A minibinder for an archaeal HTH asnC-type protein

The starting design is a 70-residue minibinder that pairs a strand with an exposed strand of its target and lays a helix across the neighbouring surface. The target is an HTH asnC-type domain-containing protein from unclassified Candidatus Bathyarchaeota.

Target sequence: MLDDISAKVLDEYLRDSRQSIREVARKVGVSSGTVASRLKEMEEEGIIRRYSAILDYEKLGFELTAITEITVSDGKMLEVGEAIAKLSQATGVYNITGDSDLMIVGKFRTRKELSDFTKKTLTFPHVLRTKTHLVLNTLKEDFGVIP

Starting binder: MKNVQEYFILEFYATKSEKERKKDIRKKRKAVRKLKKEVKKDKSLSKSDREFNLKAIDLFLSFVNLFLNN

Co-folded model of the target and the binder:
């Protein structure tokens, strides 16, 4: 559970984690030592899993996004999901409720790359069916929720 | 224009052969091509709705044609 100070520190890091600890401390109204210790605690507890960049995939040539649903036999959805998660095109892999067992968000440079990804997932053991939704517009894609 | 979005889903079954998958896709391609003609003629669509539907149809058909040619 996050206390108010940790939540404010995290909010600042979600906005820009390139800020110095002193800069965050001024904005939150606490000492630099407090900010540093709260960040360390959140990293050690796994609340902050890692630091990386959020990319504009369209500017990098990934002009296609697809959402693929997969139905899996024999209760093997976690094993299949883990195998799919190793594919670099998959930016999100979810075990879901409903008619399908997995939902995959994928980024692709070409329609051929999407086709190859689809054919590959059909070869995985226990995969019964794929359903591919072509994404026409990405209106928002941000995994940060401000606490 | 109800249910247009349902045409834009590609569904594959692992138990079907490549020939059977292609047959299913050809049936879907035929239906989507017919839909394209209907969208072009549909006077009830706004200009922006027509353009959106045609863009979605063209994207879908280009993917389908690539899959069928491989």
């Amino acid at each position: 559970m996050l206390d108010d100070i940790s939540a404010k520190v995290l909010d600042e890091y979600l906005r820009d984690s390139r800020q110095s600890i002193r800069e965050v401390a001024r904005k939150v109204g606490v000492s630099s030592g407090t900010v540093a210790s709260r960040l360390k605690e959140m990293e050690e507890e796994g609340i902050i899993r890692r630091y990386s960049a959020i990319l504009d995939y369209e500017k990098l040539g990934f002009e296609l996004t697809a959402i693929t649903e997969i139905t899996v036999s024999d209760g093997k959805m976690l094993e299949v999901g883990e195998a799919i998660a190793k594919l670099s095109q998959a930016t999100g892999v979810y075990n879901i409720t409903g008619d399908s067992d997995l939902m995959i968000v994928g980024k692709f440079r070409t329609r051929k790359e999407l086709s190859d990804f689809t054919k590959k997932t059909l070869t995985f053991p226990h995969v019964l069916r794929t359903k591919t939704h072509l994404v026409l517009n990405t209106l928002k894609e941000d995994f940060g929720v401000i606490p | 224009m109800k249910n247009v979005q349902e045409y834009f889903i590609l569904e594959f079954y692992a138990t079907k052969s490549e020939k059977e998958r292609k047959k299913d896709i050809r049936k879907k391609r035929k239906a989507v091509r017919k839909l394209k003609k209907e969208v072009k003629k549909d006077k009830s669509l706004s200009k922006s709705d027509r353009e959106f539907n045609l863009k979605a149809i063209d994207l879908f058909l280009s993917f389908v044609n690539l899959f069928l040619n491989n």

All structures and binding effects here are computed rather than measured, so they may be mistaken.

Binder residues 9 to 14 run alongside target residues 128 to 133, joined by backbone hydrogen bonds. The binder's second helix covers target L134 and L136 and meets the target helix bearing R111, S115 and K119. Each variant is made from, and compared with, the parent sequence, meaning the best design so far.

Problem: Binder L59 rests against target L134. What follows from L to R at position 59?

Solution: The ranking is about the same, and the parent sequence stays. R59 reaches target L136 and hydrogen-bonds to its backbone, but binder F52, F63 and F67 lose contacts, so gains and losses may cancel.

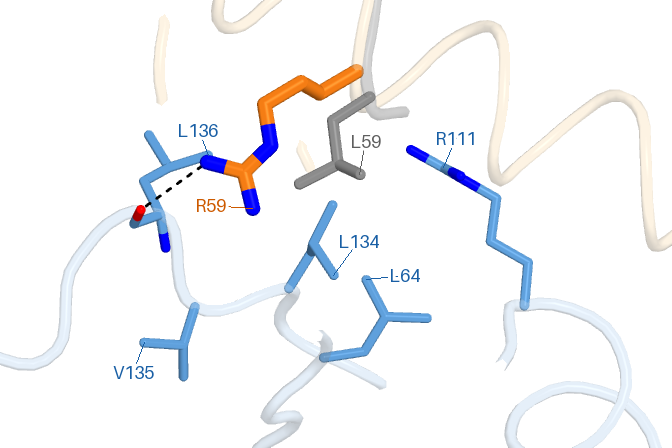
L to R at position 59, with the old side chain gray, the new one orange and target residues, including L134 and L136, blue. Each close-up shows one of several predicted models, with close polar atoms joined by dashes; some don't hold up in repeat predictions, and the text doesn't count them.

Problem: Binder Y13 lies against target R129, and binder L66 against target R111 and K112. How do Y to D at position 13 and L to I at position 66 fare?

Solution: The variant ranks better and becomes the parent sequence. I66 keeps the same partners, while D13 only grazes target L128. Binder A14, R21 and F67 gain contacts with target V127, L122 and K119, respectively. The binder may settle more closely, though neither substitution can be credited alone.

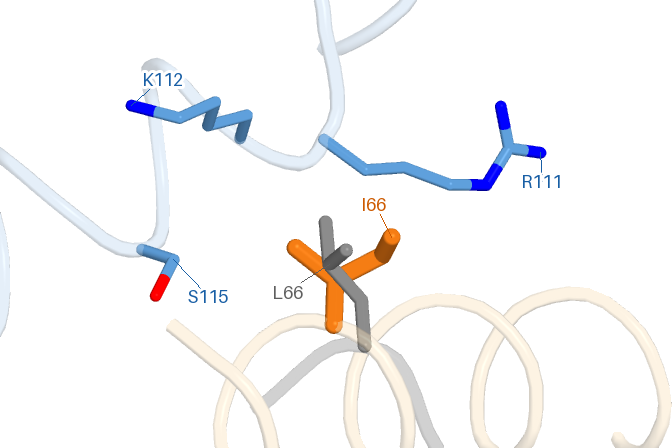
L to I at position 66, beside target R111, K112 and S115.

Problem: Binder L10 pairs its backbone with target T132. What does L to E at position 10 do?

Solution: Predicted binding is far weaker. The pairing survives, but binder L59 loses target L64, and binder N70 loses a hydrogen bond to target D116. A likely cause is the cost of placing a charge near the hydrophobic part of the interface.

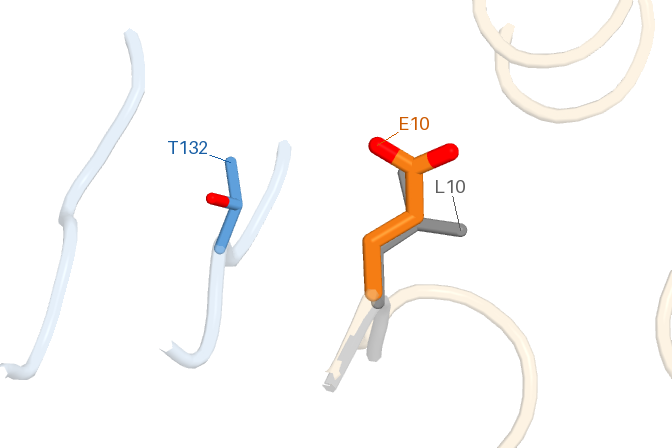
L to E at position 10, beside target T132.

Problem: Binder E11 forms a salt bridge with target R129 and touches K131, binder F60 grazes target L134, and binder F63 contacts target L114 and S115. What happens with E to L at position 11, F to L at position 60 and F to D at position 63?

Solution: This variant ranks far worse, and its placement on the target is uncertain. Burying aspartate beside target L114 is a plausible cause, but the substitutions are not tested separately.

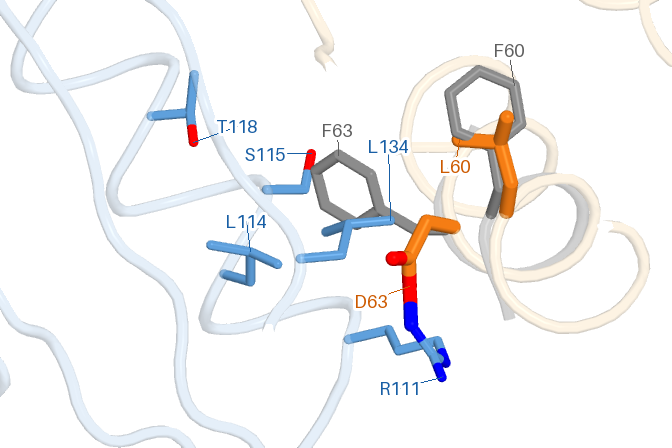
F to D at position 63 and F to L at position 60, near target L114, S115 and L134.

Problem: Binder E11 meets target R129 and K131, while binder F67 lies against target S115, T118 and K119. What about E to W at position 11 with F to E at position 67?

Solution: It ranks worse. W11 touches only target K131, and E67 retains only target S115, with a hydrogen bond. Losing the salt bridge and the aromatic packing together may outweigh that bond.

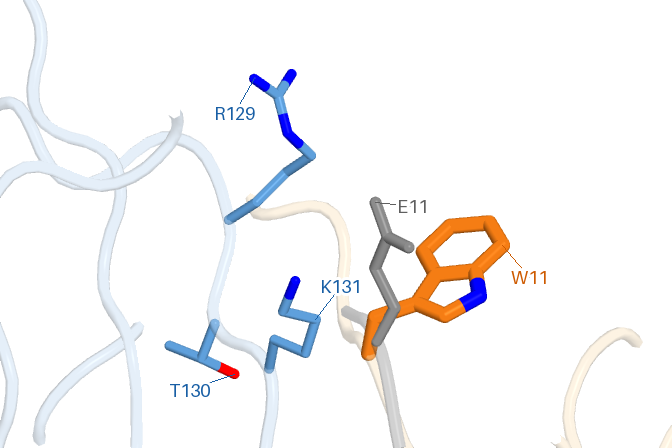
E to W at position 11, near target R129 and K131.

Problem: Binder I9 sits against target K131 and H133. How does I to Q at position 9 compare?

Solution: Predicted binding is weaker. Q9 keeps both neighbours, but binder L59, F67 and N70 lose contacts. Branched, nonpolar isoleucine probably fits the lysine's carbon chain and the histidine ring better.

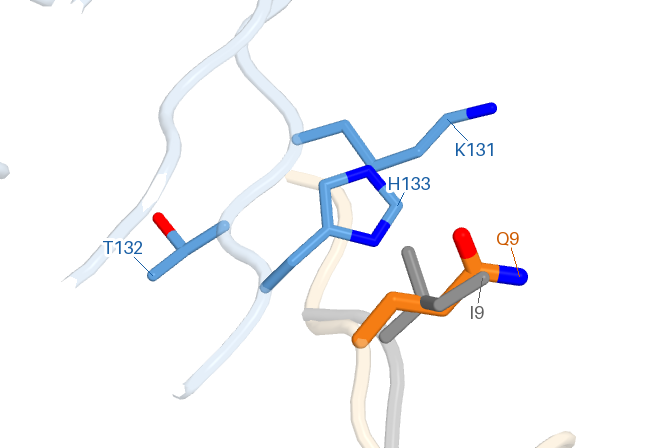
I to Q at position 9, beside target K131 and H133.

Problem: Binder A14 touches target V127 and L128, pairing with the backbone of the latter. What comes of A to S at position 14?

Solution: The variant ranks worse, although S14 adds hydrogen bonds to the backbones of both residues. These may not repay the cost of stripping water from the hydroxyl.

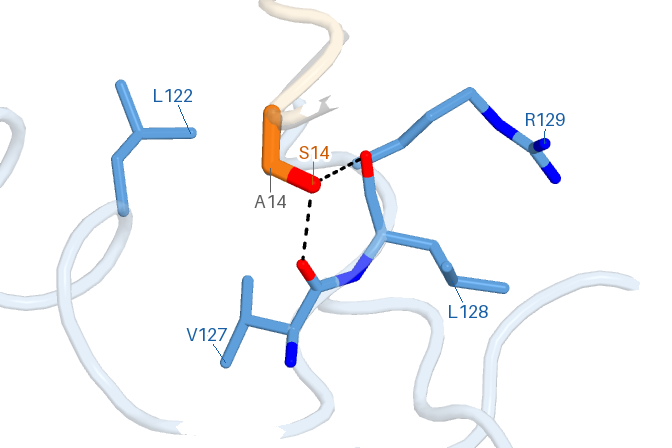
A to S at position 14, beside target V127 and L128.

Problem: Binder L10 pairs with target T132, binder T15 brushes target L128, and binder F52 covers target L136. What results from L to N at position 10, T to K at position 15 and F to H at position 52?

Solution: Predicted binding is far weaker, and no reliable arrangement of the complex emerges. Asparagine generally suits strands poorly and histidine is more polar than phenylalanine, but the cause remains open.

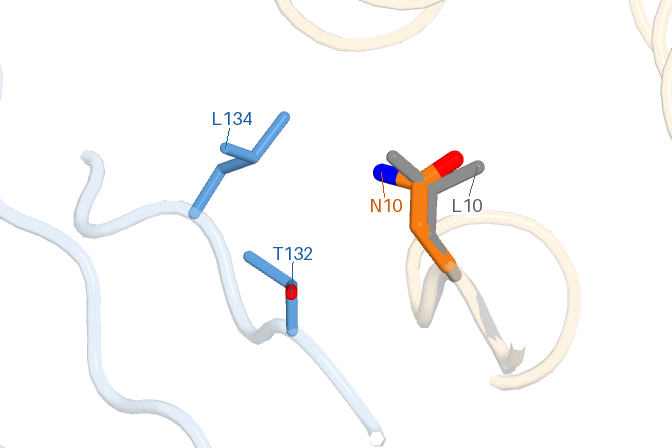
L to N at position 10, near target T132 and L134.

Problem: Binder L10 pairs with target T132, binder E11 bridges to target R129, and binder F12 contacts target T118 and L122. How do L to Q at position 10, E to Q at position 11 and F to L at position 12 fare?

Solution: The ranking is essentially unchanged, so the parent sequence stays. Backbone pairing holds, while the salt bridge and the target T118 contact disappear and binder F63 gains target L134. In this combination, a neutral polar residue is tolerated at position 10 and the salt bridge seems dispensable.

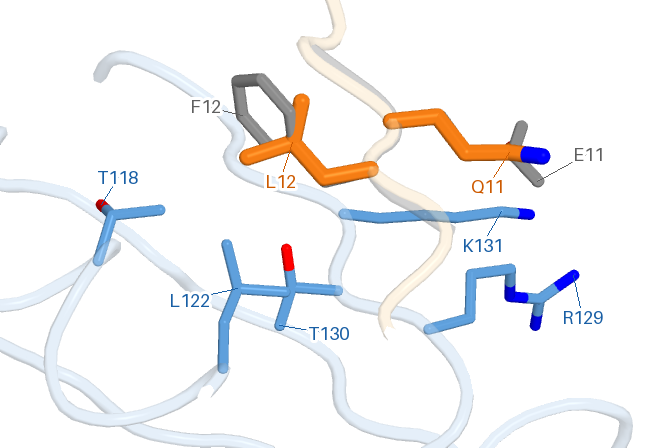
F to L at position 12 and E to Q at position 11, near target T118, L122 and R129.

Problem: Binder A14 lies beside target V127 and L128. What does A to L at position 14 do?

Solution: It ranks worse. L14 also reaches target L122, but binder R21 loses that residue and binder N70 loses target K112 and S115. The larger side chain may shift how the binder sits.

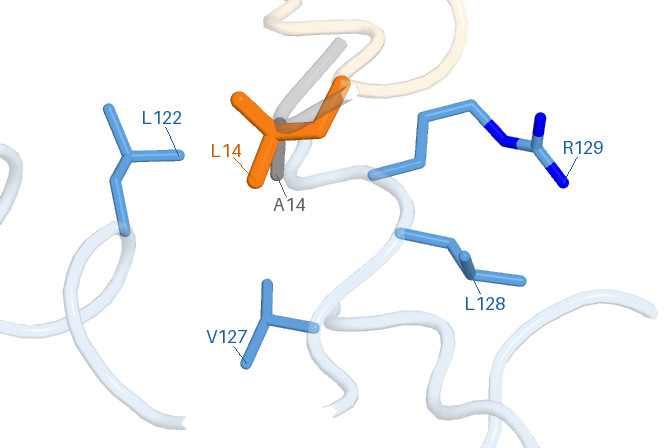
A to L at position 14, near target L122, V127 and L128.

Problem: Binder F63, I66 and F67 line the target helix from R111 to K119. What follows from F to L at position 63, I to F at position 66 and F to E at position 67?

Solution: Predicted binding is about level, and the variant is not kept. L63 meets target L114 and L134, F66 extends to target S115, and E67 hydrogen-bonds to that serine. The new ring may offset packing lost at position 67.

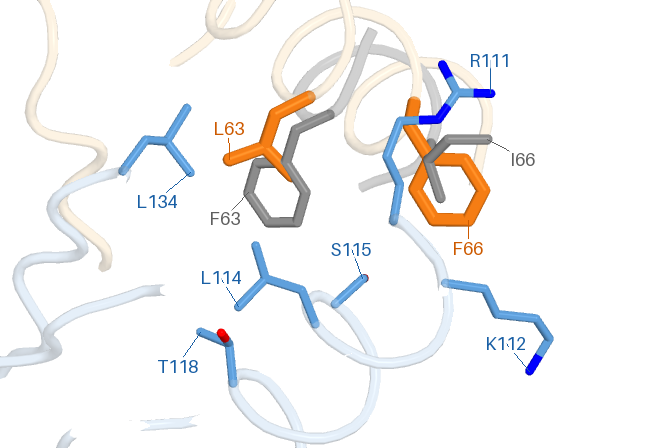
F to L at position 63 and I to F at position 66, near target R111, L114 and S115.

Problem: Binder L10 pairs with target T132, binder S62 hydrogen-bonds to target R111, and binder F67 covers target S115, T118 and K119. What about L to F at position 10, S to T at position 62 and F to L at position 67?

Solution: The combination ranks worse. F10 gains target L134, but T62 lacks the hydrogen bond and L67 reaches only target S115. A looser hold on the target helix may be responsible.

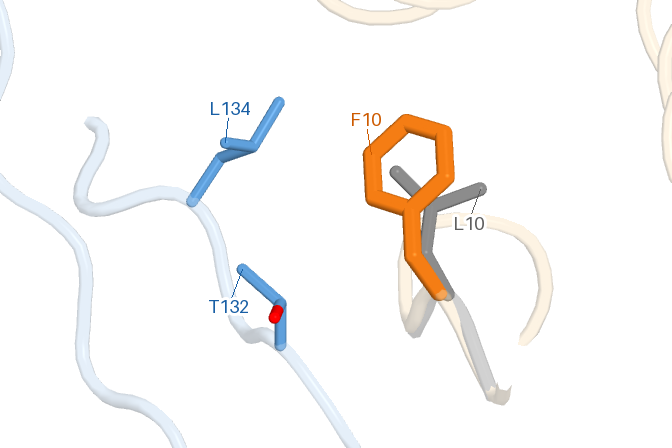
L to F at position 10, near target T132 and L134.

Problem: Binder L10 and S62 bond to target T132 and R111, respectively, and binder N70 contacts target K112, S115, D116 and K119. What happens with L to V at position 10, S to D at position 62 and N to V at position 70?

Solution: Predicted binding weakens. V10 keeps the pairing and D62 forms a salt bridge with target R111, but V70 makes no lasting contact, and binder R21, F63 and I66 lose packing. The bridge apparently cannot cover these losses.

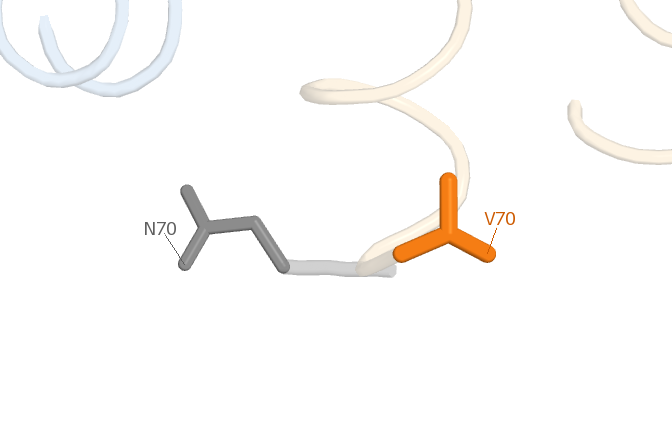
N to V at position 70, with the old binder laid onto the new pose.

Problem: Binder F12 touches target T118 and L122 and pairs with target T130. How does F to V at position 12 compare?

Solution: Predicted binding is stronger, and this becomes the parent sequence. V12 keeps target L122 and the pairing, binder F60 and F63 gain target L134, and F63 also reaches target T132. Valine favors strands, and its smaller size may let the binder helix draw closer.

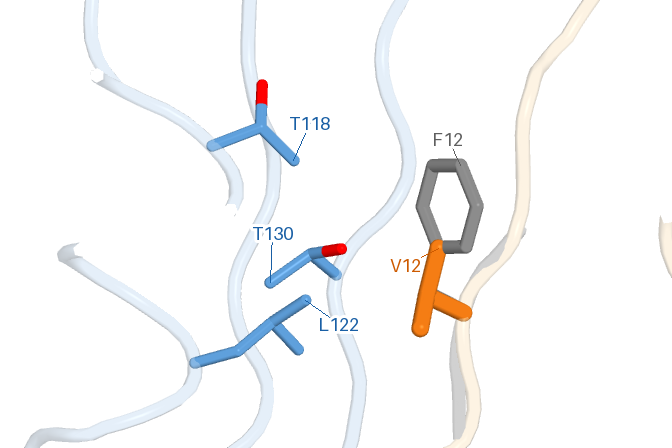
F to V at position 12, near target T118, L122 and T130.

Problem: Binder A14 touches target V127 and L128, and binder F52 touches target L136. What comes of A to Y at position 14 with F to Y at position 52?

Solution: The pair ranks worse. Y14 trades target V127 for L122, while Y52 keeps its partner. Crowding at position 14 would agree with the leucine result, though Y52 may contribute.

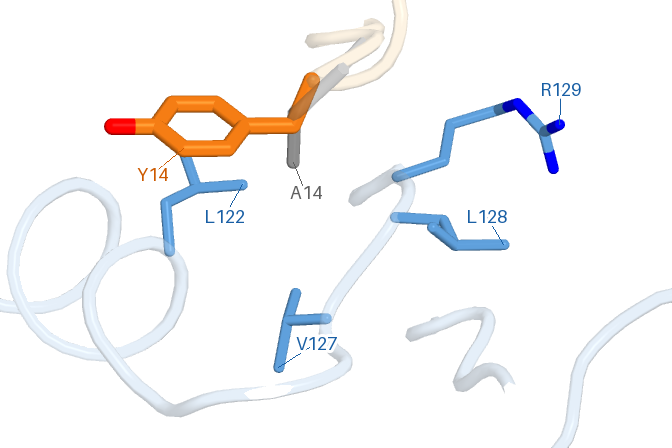
A to Y at position 14, near target L122, V127 and L128.

Problem: Binder K2 and Y7 make no lasting target contact, and binder F8 only skims target T132. What results from K to M at position 2, Y to E at position 7 and F to L at position 8?

Solution: The variant ranks better and becomes the parent sequence. The new residues engage the target no more than the old ones, although binder Q5 now meets target L136. The contacts do not clearly explain the gain.

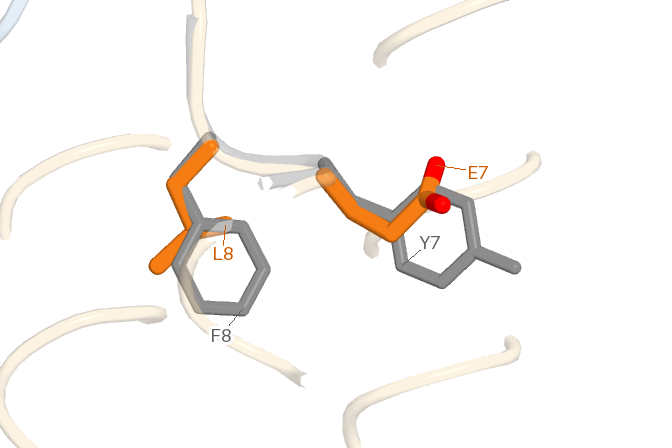
F to L at position 8 and Y to E at position 7.

Problem: Binder I9 contacts target K131 and H133, and binder A56 contacts target L136. How do I to Y at position 9 and A to Q at position 56 fare?

Solution: Predicted binding is weaker. Y9 loses target H133, and Q56 keeps target L136 while binder F52 loses it. Either larger side chain could be displacing its neighbours.

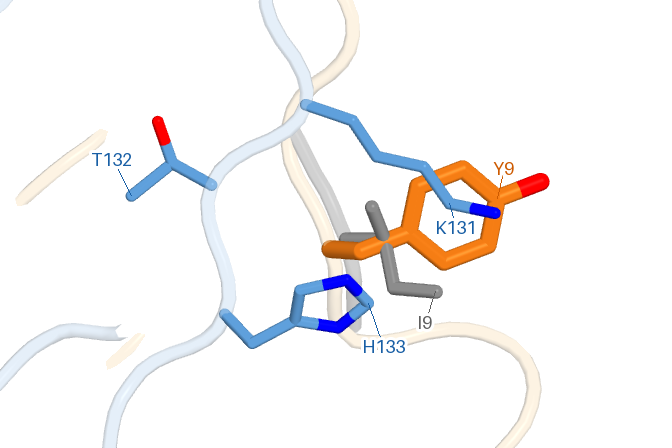
I to Y at position 9, beside target K131 and H133.

The best design overall carries the substitutions that give M2, E7, L8, V12, D13 and I66. It ranks far better than the start, and its interface is predicted with confidence.

Final binder: MMNVQEELILEVDATKSEKERKKDIRKKRKAVRKLKKEVKKDKSLSKSDREFNLKAIDLFLSFVNIFLNN

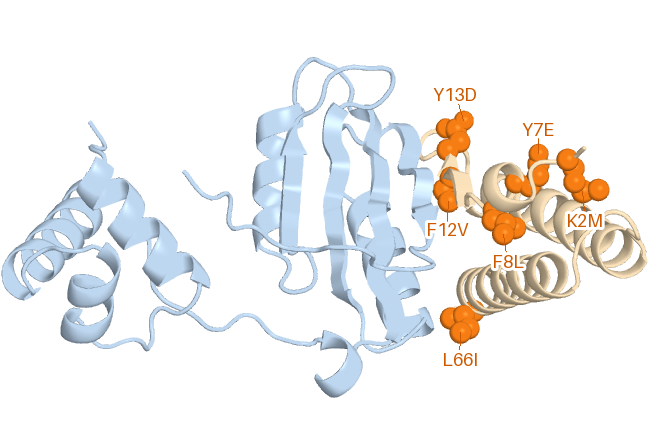
The final complex, with the target pale blue, the binder pale orange and side chains that differ from the start as orange spheres.

The predictions favor a binder whose backbone at positions 10, 12 and 14 pairs with target T132, T130 and L128. Along this stretch they prefer isoleucine at 9, valine at 12 and alanine at 14. Position 10 does well with leucine and tolerates glutamine in one combination.

On the binder helix, they favor nonpolar residues at 52, 56, 59, 60 and 63 over target L136, L134 and L114, with binder S62, I66, F67 and the terminal N70 along the target helix. These preferences are less certain, since most rest on combined substitutions. The predictions argue against a negative charge at binder position 10 and probably 63, glutamine at 9, and polar or bulky side chains at 14, even when those add contacts.